The target is FAD assembly factor SdhE from Candidatus Pelagibacteraceae: MNKLDAIKRKIKYRSEYRGIKEMDLLLGSFVKKYINIFDYNELLSLYEILEKDDDVIFKWYTGKKENINIPKNKVSDTLKKFKLK

The starting binder is a nanobody, numbered sequentially along its chain: QVQLVESGGGSVQAGGSLRLSCAASGSTFDVVVYGWFRQAPGKEREGVAALLPGFGFTYYANSVKGRFTVSLDNAKNTVYLQMNSLKPEDTALYYCAAVLHLIRDPLDPAKYAYWGQGTQVTVSA

Predicted complex (target, then binder):
């Protein structure tokens, strides 16, 4: 039962405390919107993305590079389309 | 490898406006942050404004907020600094700079890898 709560806690921490203001804002806002919408497997996919370096995520998000280290799935597609505000 | 060429400097009376341009060439697709910096005689180079392409994040030194606007024309790979309500204290050599990765402080000149030659702005009382 605590497995879901444990992964949500890890996701919240990783999205809010990255040390780059732009990435804290982008990923923190995304997590705030979706953390109670995604199921457990989707949360695992989200955590896998959050484990990547900020440069990797940012360059992938802004279309600067295709990056095979960001798996293409429902969660990454949702993040790619996410707009701040 | 990014090359940066500034233009648009000149002399203007206090209260006037200038628009600086920074034409970027080379690996411009890889640029993560563009910055504008300035250096007055006898002073250290300081951050003025910065912009992250594609995302619209902009940063301004407190001394220029509300007066200066940084922007990017992606089609021309040109970064602009619109400088309004200019003051004599804005007199400096202005530089465009770029870096290919995220940095914690976009106004820190020590974090930038590519630099232009500078363009002079002189504001008379």
């Amino acid at each position: 039962m605590n497995k879901l709560d444990a992964i949500k806690r890890k996701i919240k921490y990783r999205s809010e405390y990255r040390g780059i203001k732009e990435m804290d804002l982008l990923l923190g806002s995304f997590v705030k919107k979706y953390i109670n919408i995604f199921d457990y497997n989707e949360l695992l996919s989200l955590y896998e993305i959050l484990e990547k370096d900020d440069d990797v995520i940012f360059k992938w998000y802004t279309g600067k590079k295709e990056n095979i280290n960001i798996p293409k799935n429902k969660v990454s597609d949702t993040l790619k389309k996410f707009k701040l505000k | 490898q990014v090359q940066l060429v500034e233009s648009g400097g000149g002399s203007v009376q206090a209260g006037g406006s200038l628009r600086l341009s920074c034409a970027a060439s080379g690996s411009t697709f890889d640029v993560v942050v563009y910055g504008w910096f300035r250096q007055a005689p006898g002073k250290e180079r300081e951050g003025v404004a910065a912009l992250l392409p594609g995302f619209g994040f902009t940063y301004y030194a407190n001394s220029v907020k509300g007066r200066f606007t940084v922007s990017l024309d992606n089609a021309k790979n040109t970064v602009y600094l619109q400088m309004n309500s200019l003051k004599p204290e804005d007199t400096a050599l202005y530089y465009c700079a770029a870096v290919l990765h995220l940095i914690r402080d976009p106004l820190d000149p020590a974090k930038y890898a590519y630099w232009g030659q500078g363009t002079q702005v002189t504001v008379s009382a």

All structures and outcomes here are computed predictions, not laboratory measurements.

## Round 1

In the binder's CDR1, Asp30 has no stable contact and Val31 makes a backbone hydrogen bond to target Lys64. In CDR3, Ile103 grazes target Ile20. What does D30P/V31I/I103V do?

Result: The predicted effect is strongly negative, and the binder cannot be placed reliably. Proline may distort the backbone beside the hydrogen bond, though any of the three mutations could contribute. The starting sequence remains the working design.

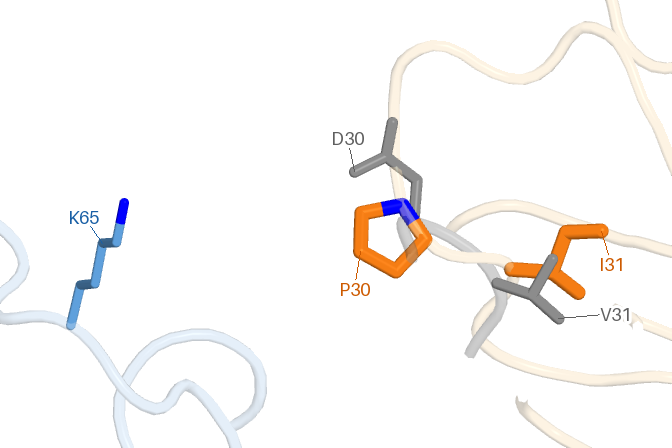
D30P/V31I near target Lys65, with old side chains gray, new ones orange and target residues blue. The close-ups each come from a single predicted structure, whose polar contacts are dashed; the text counts only contacts that most of the models share.

## Round 2

In CDR2, Leu52 rests against target Glu22 and Phe58, and Phe57 against target Glu22, Leu25 and Leu84. How does L52H/F57N fare?

Result: The modelled interaction gets much weaker, with no dependable arrangement, and the pair is dropped. Polar replacements probably cover this largely hydrophobic surface poorly.

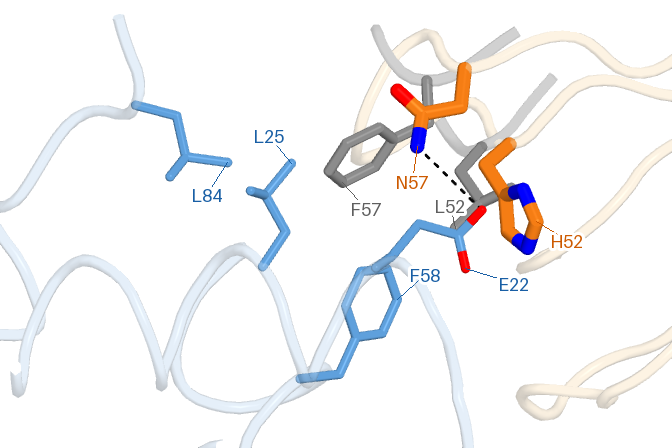
L52H/F57N with target Glu22, Leu25, Phe58 and Leu84.

## Round 3

Phe55 in CDR2 sits among target Leu26, Phe58, Tyr61 and Leu84. Arg104 in CDR3 hydrogen-bonds to the backbone of target Gly19. What follows from F55E/R104T?

Result: This is expected to hurt badly and is discarded. The new contacts are uncertain, but a charge among hydrophobic residues is a likely cost, and threonine lacks arginine's reach.

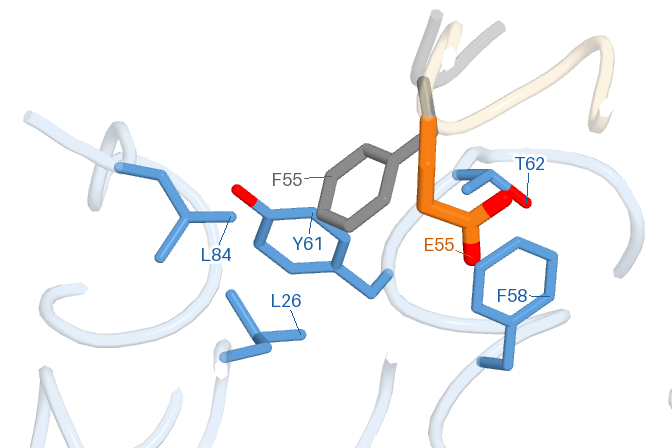
F55E overlaid on the earlier pose, with target Leu26, Phe58, Tyr61 and Leu84.

## Round 4

Leu102 in CDR3 nestles against target Ile20, Met23, Asp54 and Phe58, with a backbone hydrogen bond to target Asp55. Binder Phe55 also meets target Phe58. What happens with F55H/L102Y?

Result: A large negative effect is predicted, so neither mutation stays. No clear placement emerges; tyrosine may be too bulky for leucine's site, and histidine too polar for phenylalanine's.

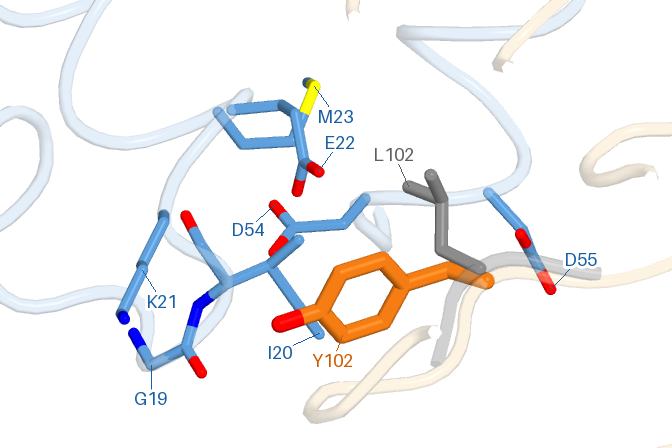
L102Y overlaid on the earlier pose, near target Ile20, Met23, Asp54 and Asp55.

## Round 5

Tyr59 in CDR2 touches and hydrogen-bonds to target Glu22, Leu100 in CDR3 makes a backbone hydrogen bond to target Lys59, and binder Asp30 has no regular partner. What does D30G/Y59E/L100R change?

Result: The modelled interaction becomes far weaker, its geometry unresolved, and the set is rejected. Glutamate could repel target Glu22 and arginine target Lys59, while glycine may loosen CDR1.

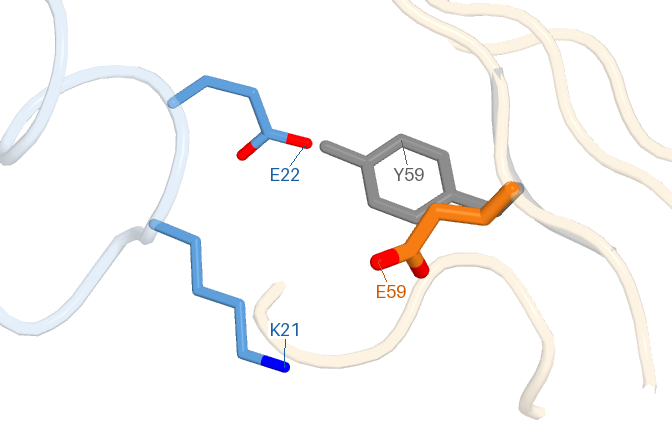
Y59E overlaid on the earlier pose, beside target Lys21 and Glu22.

## Round 6

Binder Leu100 and Leu102 make backbone hydrogen bonds to target Lys59 and Asp55, respectively, and Leu102 also lies against target Ile20, Met23 and Phe58. What about L100Y/L102N?

Result: The pair is expected to hurt severely and is not kept. With no trustworthy complex to inspect, one plausible cause is that asparagine cannot supply leucine's hydrophobic packing.

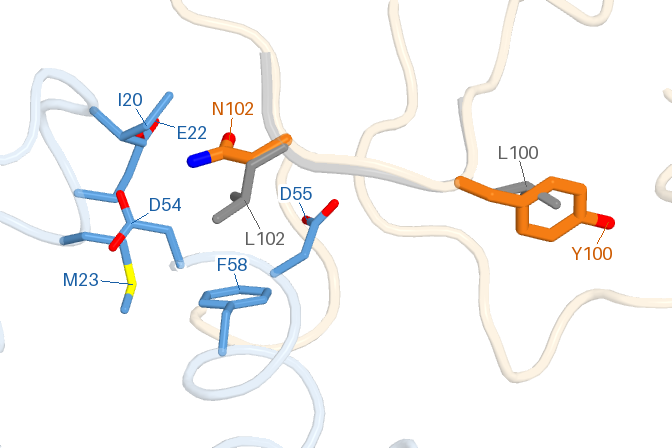
L100Y/L102N overlaid on the earlier pose, with target Ile20, Met23, Asp55 and Phe58.

## Round 7

Binder Phe57 and Tyr59 both contact target Glu22, with Phe57 also reaching target Leu25 and Leu84. How does F57I/Y59W compare?

Result: Its predicted effect is sharply negative, leaving placement uncertain and the working design unchanged. Hydrophobic character alone seems insufficient: isoleucine lacks the flat ring, and the larger tryptophan lacks tyrosine's hydroxyl.

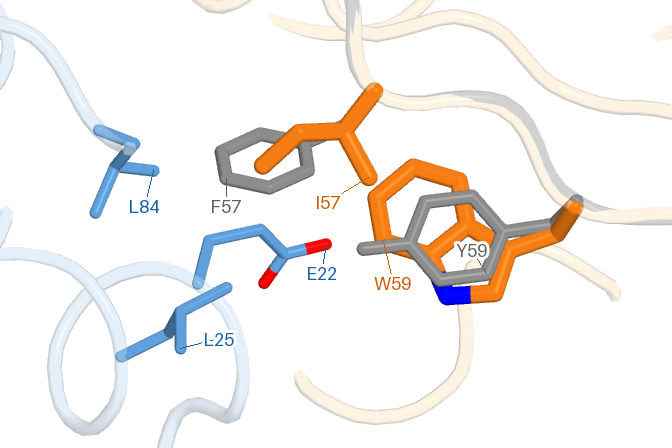
F57I/Y59W overlaid on the earlier pose, with target Glu22, Leu25 and Leu84.

## Round 8

Phe29 in CDR1 leans on target Gly63 and Lys64. Binder Phe55 contacts target Leu26, Phe58, Tyr61 and Leu84, and binder Arg104 hydrogen-bonds to target Gly19. What does F29Q/F55L/R104V do?

Result: The modelled interaction gets stronger, and all three mutations enter the working design. Gln29 has no lasting contact, Leu55 retains target Phe58 and Tyr61, and Val104 only brushes target Gly19 and Ile20. Leucine preserves hydrophobic character, but these sparser contacts do not explain the gain.

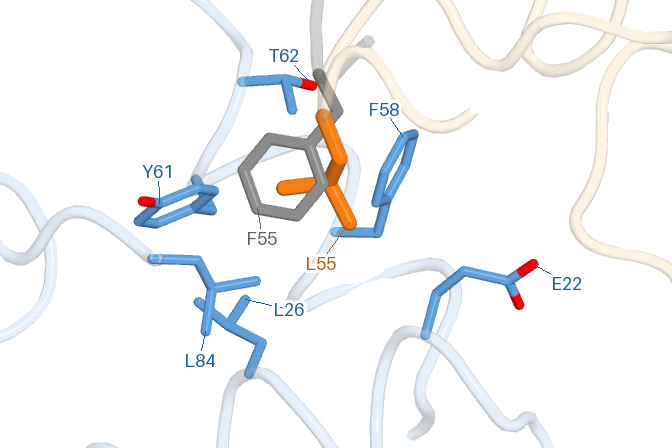
F55L with target Leu26, Phe58, Tyr61 and Leu84.

## Round 9

Binder Leu52 now rests against target Glu22. What does L52H do on its own?

Result: It is expected to hurt greatly, so leucine stays. The binder has no reliable position. Although histidine can hydrogen-bond to glutamate, this site probably depends on leucine's shape and nonpolar surface.

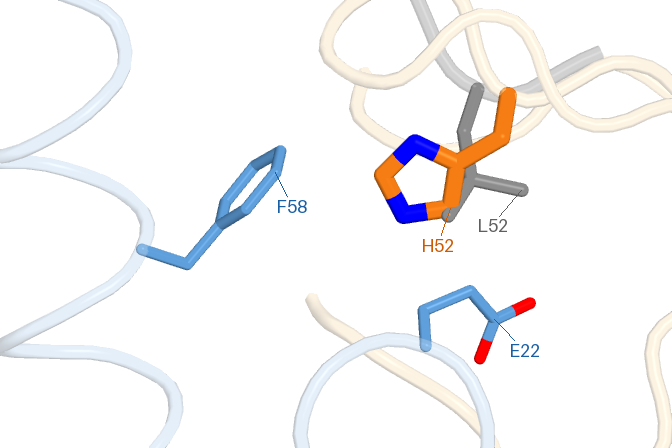
L52H with target Glu22 and Phe58.

## Round 10

Binder Leu100 keeps its backbone hydrogen bond to target Lys59, while binder Leu102 contacts target Ile20, Met23, Asp54, Asp55 and Phe58. How does L100I/L102Y fare?

Result: The modelled interaction is much weaker, without a credible pose, and both leucines remain. Tyrosine may crowd the site, as suspected in round 4, but isoleucine's branching could also disturb the loop.

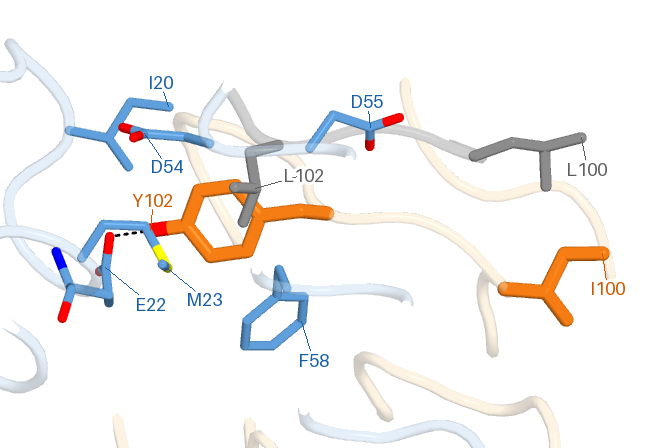
L100I/L102Y with target Ile20, Met23, Asp54, Asp55 and Phe58.

## Round 11

Gly54 in CDR2 lightly touches target Phe58 and Thr62. Binder Leu102 meets the target's acidic Asp54 and Asp55 as well as its hydrophobic residues. What follows from G54E/L102K?

Result: The predicted effect is heavily negative, and the pair is set aside with its contacts undetermined. Nearby acids may not compensate for burying lysine, and glutamate may not fit where glycine sits.

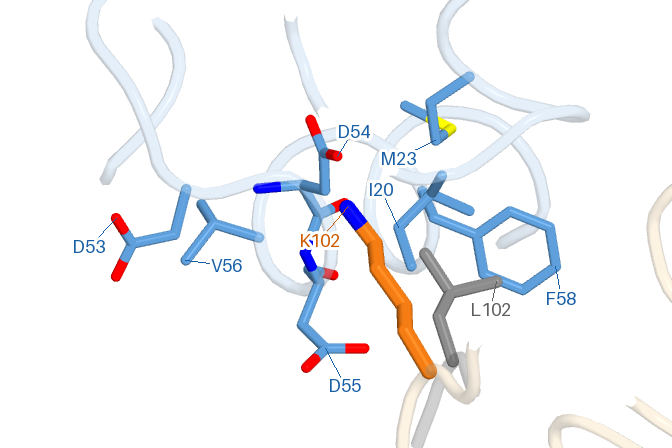
L102K overlaid on the earlier pose, with target Ile20, Met23, Asp54, Asp55 and Phe58.

## Round 12

Target Glu22 lies against binder Leu52 and just reaches Pro106 in CDR3. What happens with L52A/P106L?

Result: These mutations are expected to hurt considerably and are left behind. No convincing pose appears. Alanine probably removes useful packing, while losing proline may make CDR3 more mobile.

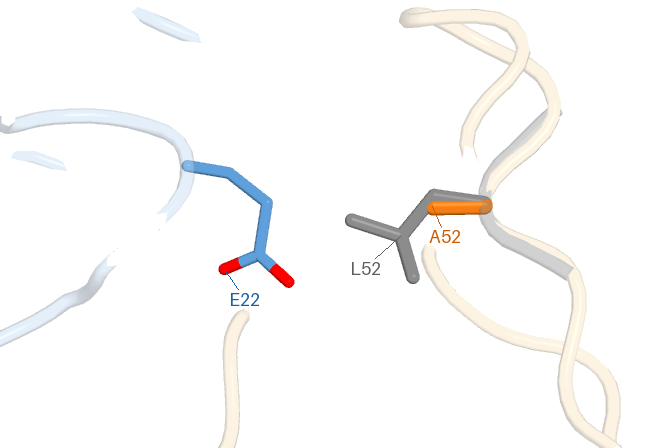
L52A overlaid on the earlier pose, beside target Glu22.

## Round 13

Binder Ile103 and Pro106 make only glancing contact with target Ile20 and Glu22, respectively. What does I103L/P106K change?

Result: The predicted effect is positive, and both join the working design. Leu103 skims target Ile20 and Glu22, while Lys106 forms a salt bridge with that glutamate. The charge pair is the likeliest explanation, although neither mutation is tested alone. Proline itself appears dispensable.

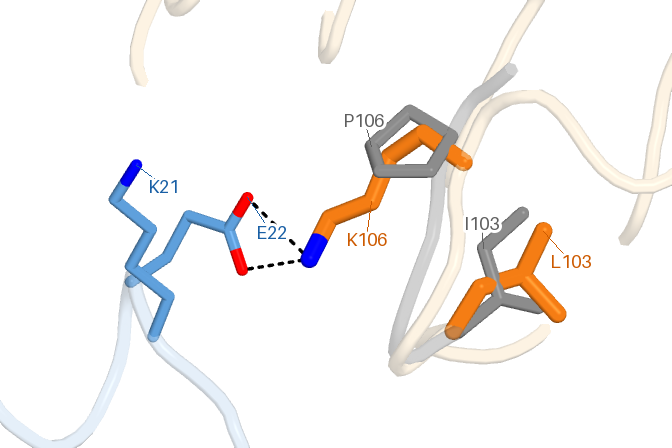
I103L/P106K with target Lys21 and Glu22.

## Round 14

Target Glu22 touches binder Leu52 and pairs with binder Lys106, while binder Leu55 covers target Phe58 and Tyr61. How does L52H/L55N/K106D compare?

Result: The modelled interaction gets far weaker, with no assured placement, and the set is dropped. Given round 9, L52H could suffice. Asparagine may also sacrifice packing, and aspartate probably repels target Glu22.

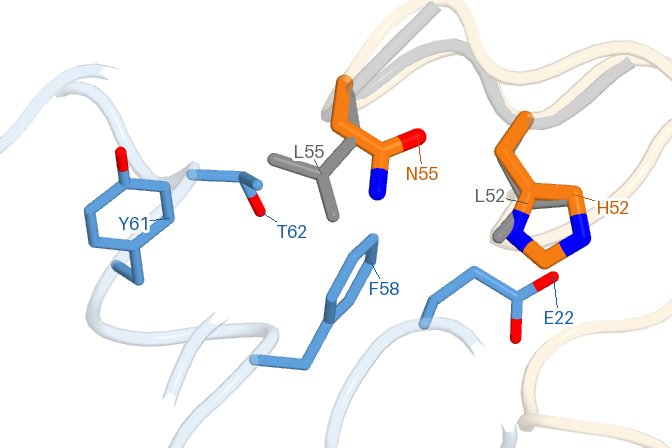
L52H/L55N overlaid on the earlier pose, with target Glu22, Phe58, Tyr61 and Thr62.

## Round 15

Pro53 in CDR2 has no consistent contact with the target. What does P53D do?

Result: It is expected to help and is carried forward. Asp53 lies against target Lys64 and forms a salt bridge with it. Binder Val31 regains its backbone hydrogen bond to that lysine, and binder Leu52 again meets target Phe58. The gain probably reflects charge pairing, perhaps aided by a small loop adjustment.

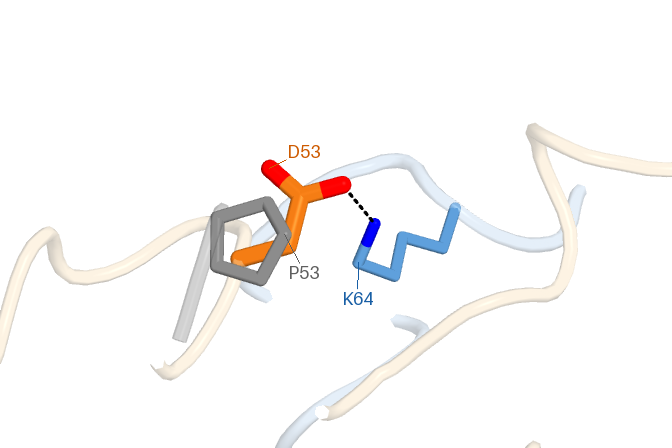
P53D with target Lys64.

## Round 16

Val32 in CDR1 touches target Phe58, as do binder Leu55, which also meets target Tyr61, and binder Leu102, which also meets target Ile20 and Met23. What about V32M/L55I/L102Q?

Result: A strongly negative effect is predicted, with no reliable geometry, so the working design stands. Glutamine may be too polar for its site, and the other two mutations could upset the fit around target Phe58.

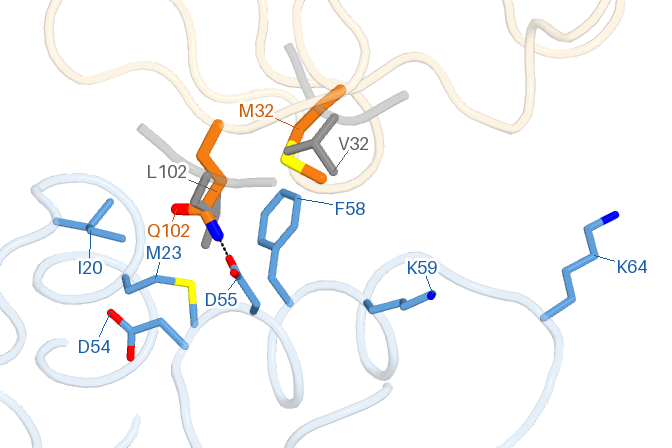
V32M/L102Q with target Ile20, Met23, Phe58 and Lys64.

## What the predictions favor

The best design carries F29Q/P53D/F55L/I103L/R104V/P106K. Its modelled interaction is much stronger than the starting design's, with moderate confidence in the interface.

Its sequence is: QVQLVESGGGSVQAGGSLRLSCAASGSTQDVVVYGWFRQAPGKEREGVAALLDGLGFTYYANSVKGRFTVSLDNAKNTVYLQMNSLKPEDTALYYCAAVLHLLVDKLDPAKYAYWGQGTQVTVSA

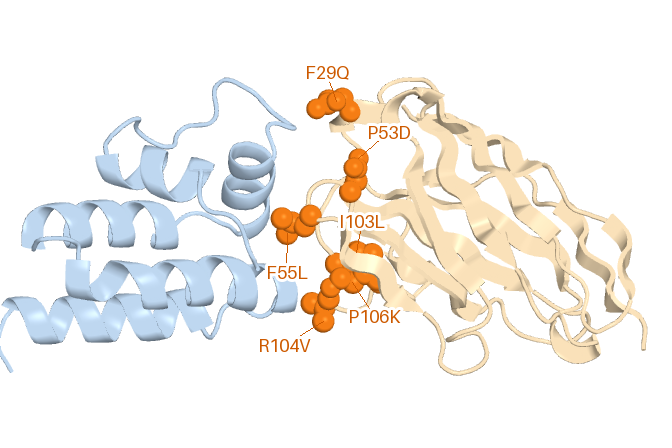
The final complex, with the target pale blue, the binder pale orange and mutated side chains as orange spheres.

The predictions favor hydrophobic side chains around target Phe58, supplied by binder Val32, Leu52, Leu55 and Leu102, with binder Phe57 covering target Leu25 and Leu84. Position 55 accommodates leucine or phenylalanine. Backbone hydrogen bonds link binder Val31, Leu100 and Leu102 to target Lys64, Lys59 and Asp55, respectively.

Around this core, they favor complementary polar groups: an acid at binder position 53 for target Lys64, and both a lysine at 106 and a hydrogen-bonding tyrosine at 59 for target Glu22.

They most directly disfavor histidine at binder position 52. The other warnings come from combined mutations and are less certain: avoid shrinking Leu52, replacing Leu102, making position 55 polar, reshaping Phe57 and Tyr59, or placing acids beside target Glu22.